The target is the C-type lectin domain of human lymphocyte antigen 75.

Target sequence: IEGSEYWFVADLHLNYEEAVLYCASNHSFLATITSFVGLKAIKNKIANISGDGQKWWIRISEWPIDDHFTYSRYPWHRFPVTFGEECLYMSAKTWLIDLGKPTDCSTKLPFICE

Starting minibinder sequence: SVLDQLLDVLIAKDRRAALDEVERRHRLNDDEKLQARNIREAVDIMDDPNPSEEDQRRLGGLFMVIRKNARILRELERQ

Folding the sequences together gives this model.
């Protein structure tokens, strides 16, 4: 994946918080998926490294402004939500990303820095 | 499309029934099943009249994931 942008840390399994700190201590960040092209490349790479079933820690950000326009009719802002530590992961079993349950965030997984 | 029908669950009057109907009418693939699972968890919290702080944090994360995954599914349709 445009190799210089992402580090796939396969040989060290850390929980979510540890993975965040590891990336930070190496002048990087836990990887965030910002484009569909990037997503496909990352999914293909983790499949090659570890097969389809291995989960990898990542972060999420909103995609650009057109998400706002396309999805404005849904009730995202009408329900009480708070923000805090939520752990996100992906695997090659699907093209999607997923949210770990709170107890799952302690699981040691490989992770991606950018 | 199935993607729009899944998201439209969030604006339905009876959200659980709407999701059940989408799942009944369609054979969802693995990607769509993951999206539906996250939507069902979100609906359970949305329907709770007194959600805990943990539920509110969970719902925030679920909304972000549902939005991101909806974009991914739409891009896959375009491919």
């Amino acid at each position: 994946i445009e190799g210089s942008e992402y580090w796939f840390v396969a040989d060290l399994h850390l929980n979510y918080e540890e993975a965040v700190l590891y990336c930070a201590s190496n002048h990087s960040f836990l990887a965030t998926i910002t484009s569909f092209v990037g997503l496909k490349a990352i999914k293909n790479k983790i499949a090659n490294i570890s097969g389809d079933g291995q989960k990898w820690w990542i972060r999420i950000s909103e995609w650009p402004i057109d998400d706002h326009f396309t999805y404005s009719r849904y009730p995202w802002h009408r329900f009480p939500v708070t923000f805090g530590e939520e752990c996100l992961y992906m695997s090659a079993k699907t093209w999607l990303i997923d949210l770990g349950k709170p107890t799952d965030c302690s699981t040691k997984l490989p992770f991606i820095c950018e | 499309s199935v993607l729009d029908q899944l998201l439209d669950v969030l604006i339905a009057k009876d959200r659980r029934a709407a999701l059940d109907e989408v799942e009944r009418r369609h054979r969802l693939n693995d990607d769509e099943k993951l999206q539906a699972r996250n939507i069902r968890e979100a609906v359970d919290i949305m329907d709770d009249p007194n959600p805990s702080e943990e539920d509110q944090r969970r719902l925030g994360g679920l909304f972000m994931v549902i939005r991101k995954n909806a974009r991914i599914l739409r891009e896959l349709e375009r491919q």

All structures and changes in binding described here were predicted by a model, and none was measured at the bench.

## Variant 1: G61A

Gly61, in the binder's fourth helix, only grazed the target's Leu99. With alanine there, the model found binding about as likely as before, and the starting design was retained. The added methyl group rested against the target's Glu86 and Leu99, but binder Asn38 lost its hydrogen bond to target Asp98, so gains and losses may have cancelled.

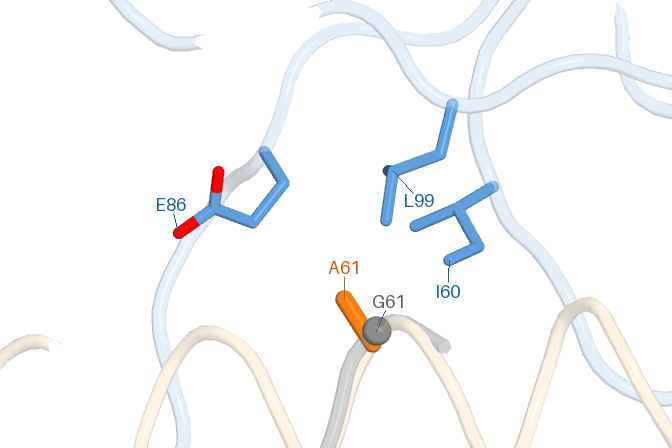
G61A beside target Ile60, Glu86 and Leu99, with the old residue in gray, the new side chain in orange and the target's residues in blue. Each close-up shows one of several predicted models, with close polar atoms joined by dashes; a bond that most other predictions lack is treated as absent in the text.

## Variant 2: D8Y, D31L and R71Y

Three charged binder residues were swapped together. Asp8, in the first helix, had a salt bridge to target Arg73 and a hydrogen bond to Tyr74. Asp31, in the third, lay along target Thr94 to Leu96 and hydrogen-bonded to the Trp95 backbone. Arg71, in the fourth, touched target Trp63 and Tyr71 and paired with Asp66.

Binding became far less likely by the model, and the swaps were dropped. The binder could no longer be placed reliably, leaving no new contacts to interpret. Losing polar anchors on three helices is a plausible cause, though no single swap can be blamed.

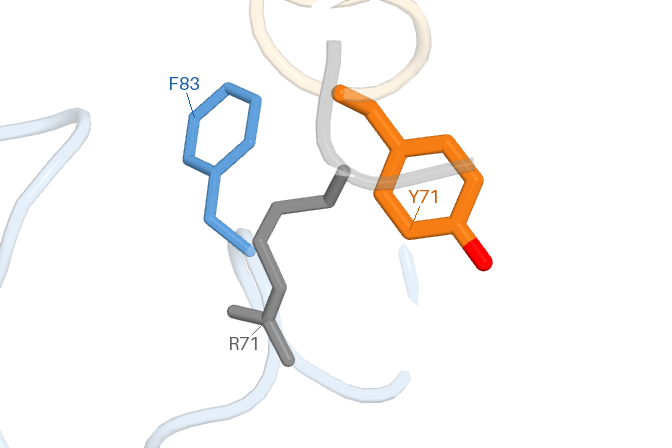
R71Y with target Phe83, the old binder laid onto the new pose.

## Variant 3: R58Y

Binder Arg58, in the fourth helix, lay against the target's Leu99 and Lys101, formed a salt bridge with Glu86 and hydrogen-bonded to the Gly100 backbone. The model judged the tyrosine variant more likely to bind, making it the best design so far. Tyr58 gave up both polar interactions but stayed against Leu99 and Lys101. A fairly rigid ring may cover their aliphatic carbons better than a flexible arginine does.

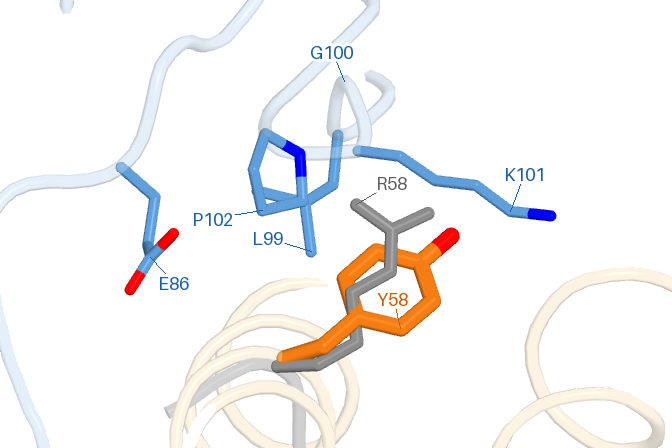
R58Y among target Glu86, Leu99, Gly100, Lys101 and Pro102.

## Variant 4: K68F

Further along that helix, binder Lys68 reached among the target's Ile60, Trp63 and Ile97 and donated a hydrogen bond to the Ser61 backbone. The predicted chance of binding hardly moved, and the swap was not kept. Phe68 had the same hydrophobic neighbours, added target Ile33 and made a backbone hydrogen bond to Trp63. Extra nonpolar contact perhaps made up for the lysine's lost bond.

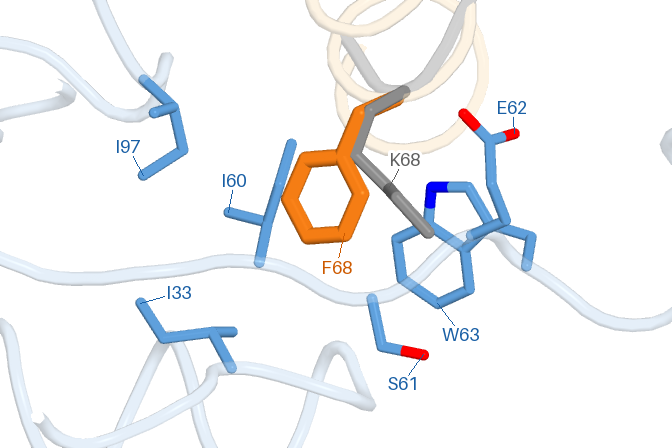
K68F with target Ile33, Ile60, Ser61, Trp63 and Ile97.

## Variant 5: N38Q and K68R

Binder Asn38, in the third helix, hydrogen-bonded to target Asp98, while Lys68 still occupied the site around target Ile60 and Trp63. Together these swaps made binding more likely by the model, and both were carried forward with Tyr58.

Gln38, one methylene longer, held Asp98 and also reached the backbone of target Ile97. Arg68 preserved the lysine's contacts except that with Ile97. The added backbone bond is an attractive explanation, but neither swap was tested alone.

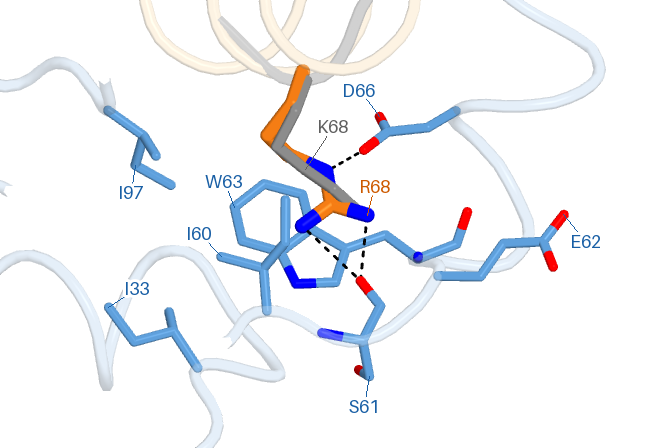
K68R with target Ile60, Ser61, Trp63, Asp66 and Ile97.

## Variant 6: L7I, D8E and L59Y

Binder Leu7 leaned on target Tyr74, Asp8 was bonded to target Arg73 and Tyr74, and Leu59, in the fourth helix, met target Phe79. This variant was predicted less likely to bind and was set aside.

Ile7 touched target Tyr74 and Trp76, but Glu8 found no lasting partner and Tyr59 only brushed Phe79. Binder Asp4 took over the bonds to Arg73 and Tyr74, while Ile11 lost contact with both. That suggests the first helix had shifted, although any of the swaps could have contributed.

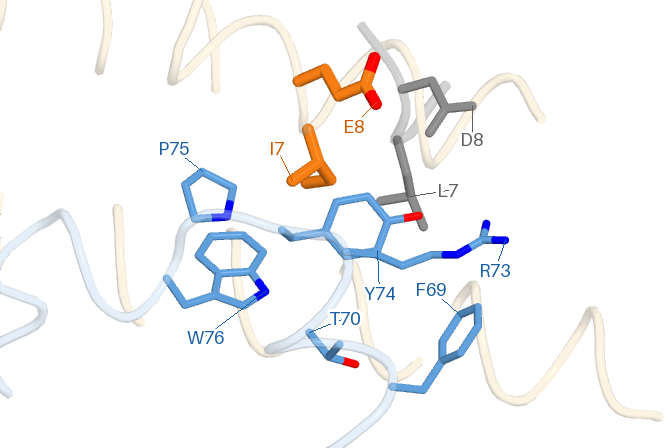
L7I and D8E near target Arg73, Tyr74, Pro75 and Trp76.

## Variant 7: D31M and L62V

Binder Asp31 held the backbone of target Trp95, between Thr94 and Leu96, and Leu62 rested on target Leu99. The modelled likelihood of binding fell, so neither swap was kept. Val62 still reached Leu99, whereas Met31 retained Thr94 and Leu96 but lost Trp95. Methionine is a poor hydrogen-bond acceptor, which may explain the fall, though the smaller valine could share the blame.

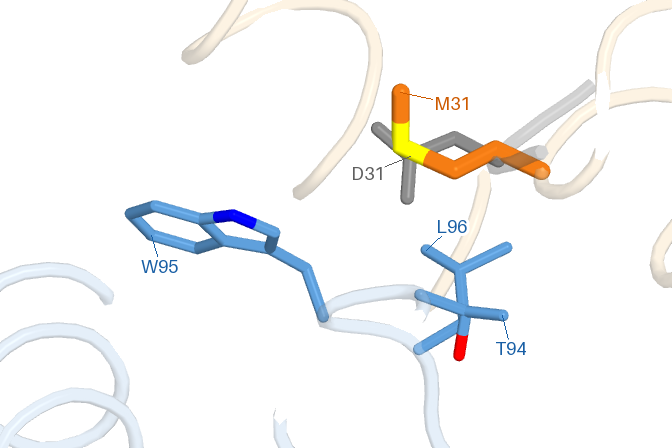
D31M against target Thr94, Trp95 and Leu96.

## Variant 8: D4M, D30S and R71V

Binder Asp4 skimmed target Tyr74, Asp30 skimmed target Lys93 and Thr94, and Arg71 lay against target Trp63 and Asp66. By the model, the variant was about as likely to bind as the best design so far, which stayed in place.

Met4 gained the target's Thr70 and Tyr71, Ser30 remained peripheral, and Val71 met target Trp63 and Ile65. Binder Asp8 lost its polar bonds, possibly offsetting the new hydrophobic contacts.

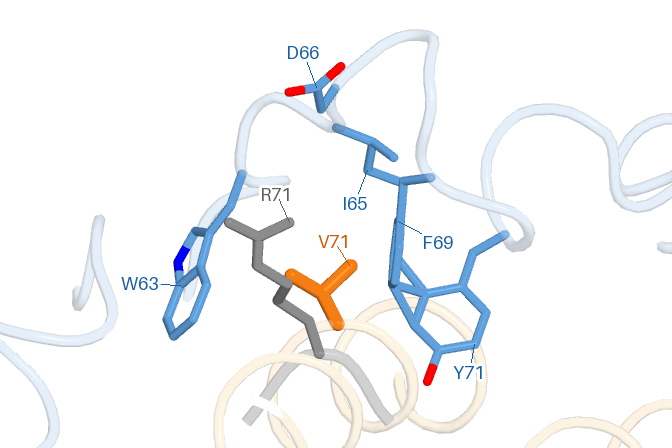
R71V with target Trp63, Ile65, Asp66, Phe69 and Tyr71.

## Variant 9: E54M

Glu54, in the binder's fourth helix, sat against target Pro102. This single swap left the design less likely to bind in the prediction and was discarded. Met54 also sat against Pro102, while the distant binder Ile72 lost target Phe36. The local contacts do not explain the decline.

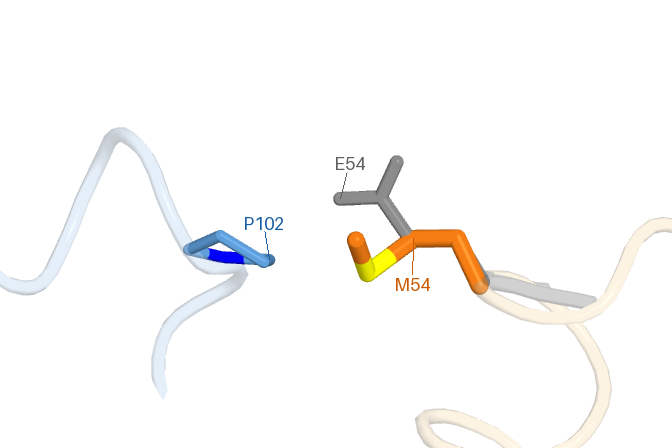
E54M beside target Pro102.

## Variant 10: E54M and I72M

The same swap beside target Pro102 was paired with one at binder Ile72, which nestled among the target's Phe36, Leu39, Trp63, Trp95 and Leu96. The model rated binding less likely, and the pair was dropped. Met54 stayed on Pro102, and Met72 kept the hydrophobic cluster apart from Leu96. Since E54M was unfavorable alone, the effect of I72M remained uncertain.

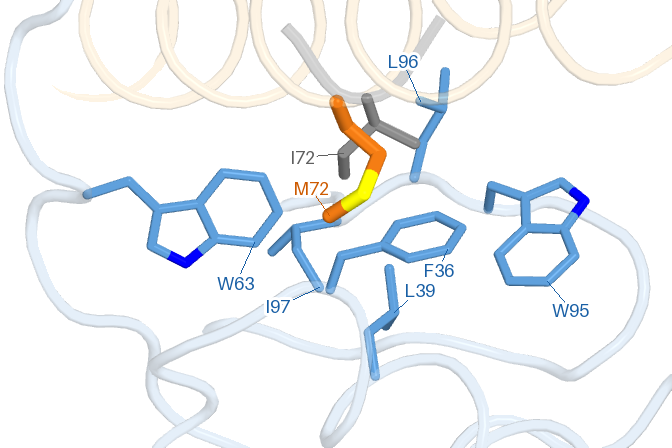
I72M among target Phe36, Leu39, Trp63, Trp95 and Leu96.

## Variant 11: R71Q

Binder Arg71, next to target Trp63 and Asp66, became a shorter, neutral glutamine. Predicted binding was essentially unchanged, and arginine stayed. Gln71 touched target Ile65 instead, which suggests that a positive charge near Asp66 contributed little.

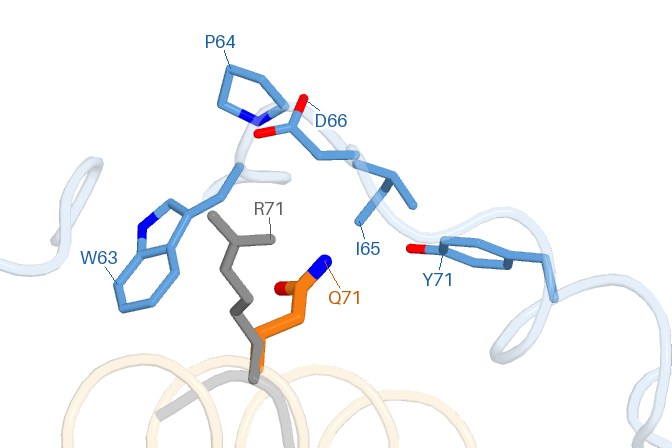
R71Q near target Trp63, Ile65, Asp66 and Tyr71.

## Variant 12: E54M and L59Y

Here the binder's Glu54 and Leu59, which contacted target Pro102 and Phe79 respectively, changed together. The result was far less likely to bind, according to the model, and was rejected.

Met54 touched target Pro102 and Thr103, and Tyr59 left Phe79 for Pro80. In the first helix, binder Leu10 lost target Trp76, and Ile11 lost Arg73 and Tyr74. The fall exceeded that for E54M alone, so the larger, more polar tyrosine probably fitted poorly at position 59.

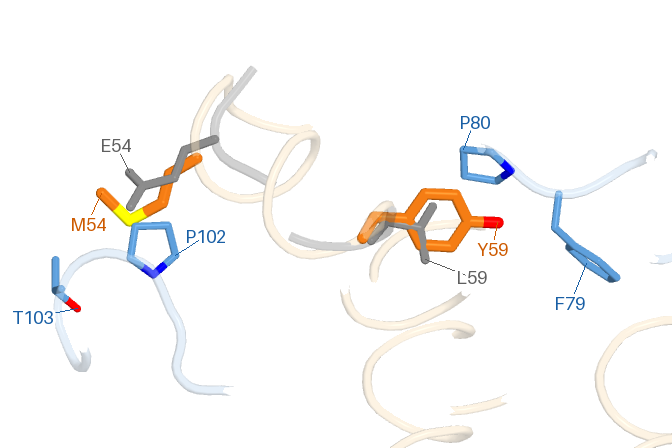
E54M and L59Y with target Phe79, Pro80, Pro102 and Thr103, the old binder laid onto the new pose.

## Variant 13: V65D and R68I

Binder Val65 touched target Leu99, while Arg68 lay on target Ile60 and Trp63 and bonded to the Ser61 backbone. The predicted likelihood of binding dropped sharply, and both swaps were abandoned.

Asp65 met target Ile97 and hydrogen-bonded to the Leu99 backbone, but its carboxylate came close to that of target Asp98. Ile68 touched Ile60 and Ile97 without reaching Trp63 or Ser61, and binder Gln38 lost its bond to Ile97. Charge repulsion and a poorly filled site at position 68 could both have mattered.

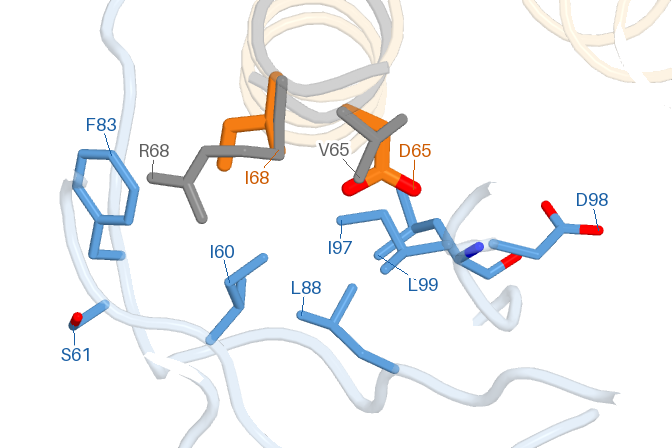
R68I and V65D with target Ile60, Ser61, Ile97, Asp98 and Leu99.

## Variant 14: R71G

This swap removed the whole side chain with which binder Arg71 touched target Trp63 and Asp66. The model saw little difference in the chance of binding, and the best design so far stood. Gly71 made only a glancing contact with target Ile65, further evidence that the interface did not depend on this arginine.

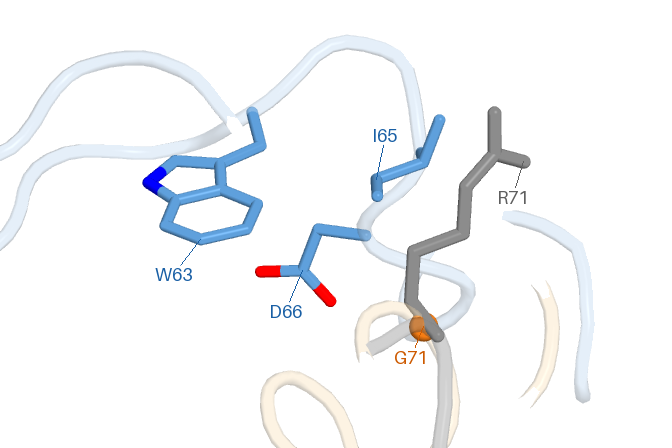
R71G beside target Trp63, Ile65 and Asp66.

## Variant 15: G61A, R68F and R71G

All three swaps lay in the binder's fourth helix. Gly61 grazed target Glu86 and Leu99, Arg68 engaged target Ile60, Ser61 and Trp63, and Arg71 touched Trp63 and Asp66. The combination was more likely to bind by the model and became the best design so far.

Ala61 rested on Glu86, Phe68 settled among target Ile33, Ile60, Trp63 and Ile97, and Gly71 scarcely met the target. Binder Asn69 also gained contact with Ile97. Each new residue had been neutral when introduced alone, although Ala61 and Phe68 were tested in earlier backgrounds. Perhaps removing Arg71 helped the ring seat beside Trp63, but the gain can only be credited to the set.

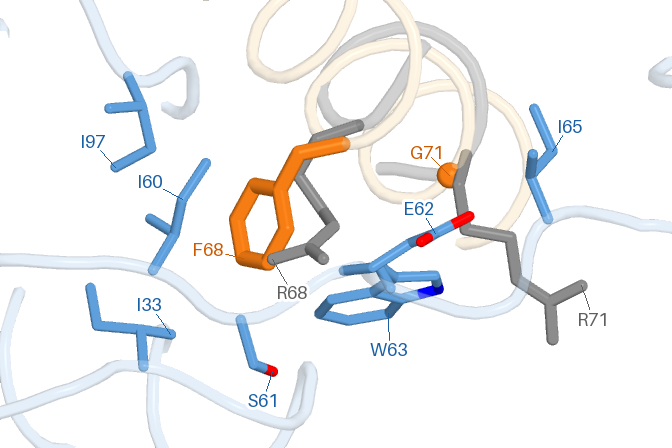
R68F and R71G with target Ile33, Ile60, Trp63, Ile65 and Ile97.

## Variant 16: M46W, G71L and E75I

Binder Met46, in the third helix, just reached target Pro75, Gly71 hovered near target Trp63 and Ile65, and Glu75 lay on target Phe36. Binding was predicted to be about equally likely, so the swaps were not adopted.

Trp46 covered target Pro75 and Phe79, Leu71 met Ile65, and Ile75 stayed on Phe36. Meanwhile binder Leu34 and Met64 lost target Asp98 and Ile60 respectively, so the added hydrophobic bulk may simply have traded some contacts for others.

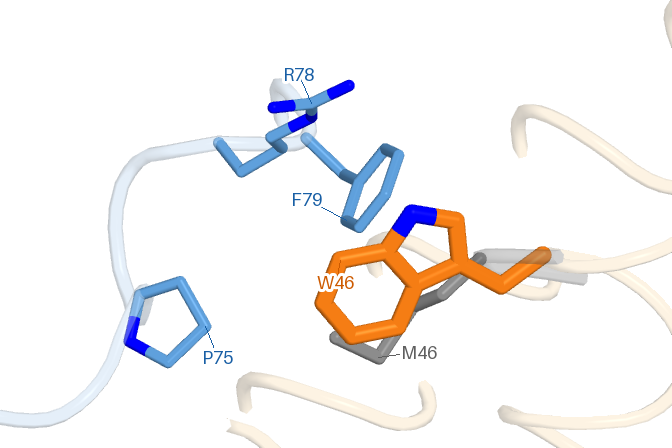
M46W near target Pro75, Arg78 and Phe79.

## Variant 17: Q56R

Gln56, in the binder's fourth helix, had no consistent partner in the best design so far. Arginine made binding neither clearly more nor less likely by the model and was not kept. Arg56 lay along target Pro80 and Val81, with a main-chain hydrogen bond to Thr82. Glutamine had made the same contacts in the starting design, so they probably owed little to the new side chain.

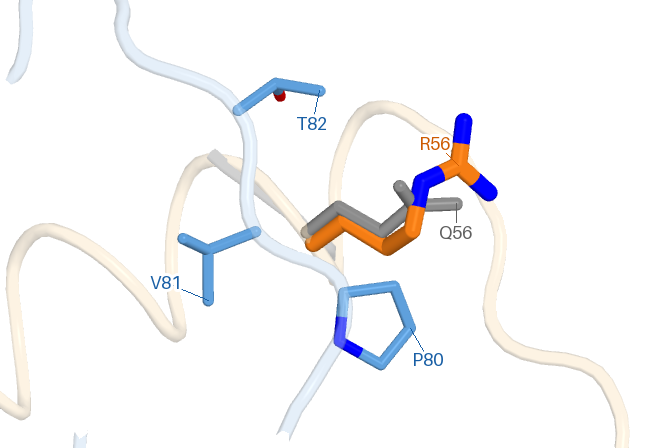
Q56R alongside target Pro80, Val81 and Thr82.

## Variant 18: D31M and V65I

Binder Asp31 still bonded to the target's Trp95 backbone, and Val65 sat loosely among target Ile60, Leu88, Ile97 and Leu99. With both swapped, the model considered the design less likely to bind, and it was passed over.

Ile65 pressed against target Leu88, Asp98 and Leu99. Met31 lay along target Thr94 to Leu96 but lacked the hydrogen bond. That loss, shared with the earlier D31M variant, is a likely contributor, though V65I was not tested separately.

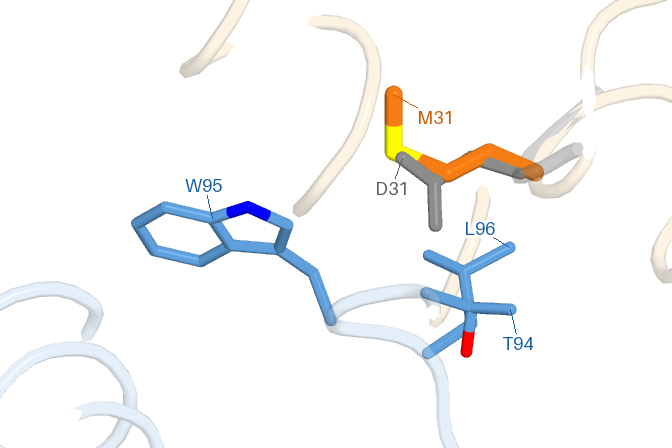
D31M with target Thr94, Trp95 and Leu96.

## Variant 19: D31N, Q56R and Y58R

Binder Asp31 engaged target Thr94 to Leu96, Gln56 had no regular partner, and Tyr58 covered target Leu99 and Lys101. The prediction moved toward less likely binding, and none of the swaps was retained.

Asn31 preserved the Trp95 backbone bond but lost Thr94, and Arg56 made no lasting contact. Arg58 regained its bonds to target Glu86 and Gly100 but did not cover Lys101. Reversing the favorable R58Y swap plausibly accounts for some of the decline, and removing the charge at position 31 may have added to it.

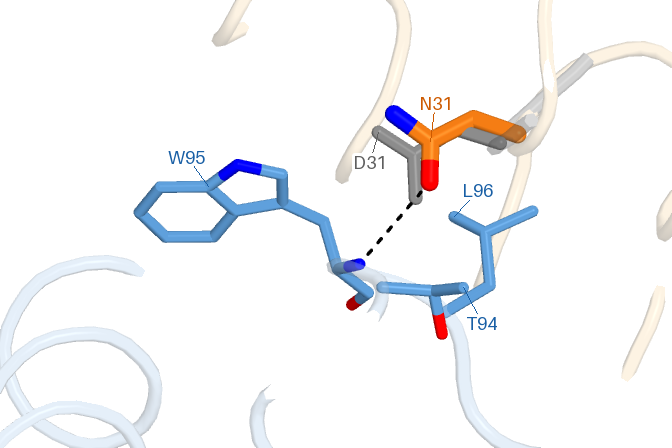
D31N beside target Thr94, Trp95 and Leu96.

## What the target wants from a binder

The best design overall was variant 15, carrying N38Q, R58Y, G61A, K68F and R71G relative to the start. The model found it far more likely to bind than the starting design and was confident of its interface.

Final sequence: SVLDQLLDVLIAKDRRAALDEVERRHRLNDDEKLQARQIREAVDIMDDPNPSEEDQRYLGALFMVIRFNAGILRELERQ

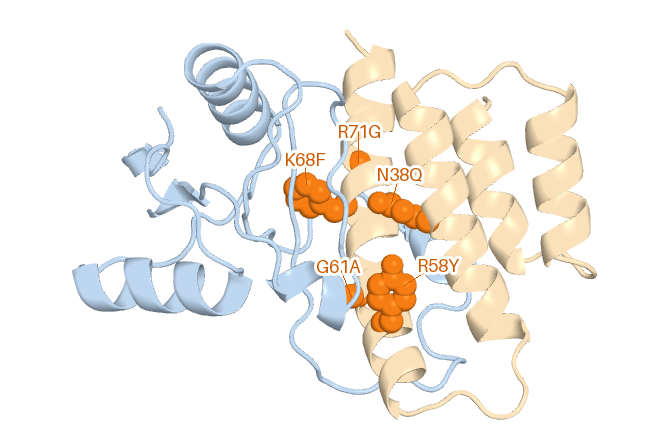
The whole final complex, with the target in pale blue, the binder in pale orange and the side chains that differ from the start as orange spheres.

The predictions favor a largely hydrophobic face on the binder's fourth helix. Tyr58 and Leu62 covered target Leu99, Leu59 met target Phe79, and Phe63 and Ile66 met target Trp76. Binder Ile72, Leu73 and Leu76 covered the patch formed by target Phe36, Leu39, Trp95 and Leu96. Position 68 appeared to suit a long or aromatic side chain reaching target Ile60 and Trp63, with phenylalanine faring best alongside Ala61 and Gly71.

Around that face, they favor well-placed polar groups: binder Asp31 at the target's Trp95 backbone, Gln38 and Asn69 at its Ile97 backbone, Arg37 and Gln38 at its Asp98, and Asp8 at its Arg73 and Tyr74. Binder position 71 tolerated several replacements, and extra bulk at 46 or 56 brought no evident gain.

The predictions argue against methionine at binder position 54 and, from combined swaps only, against replacing Asp31, putting tyrosine at 59, or placing an acid at 65 beside target Asp98.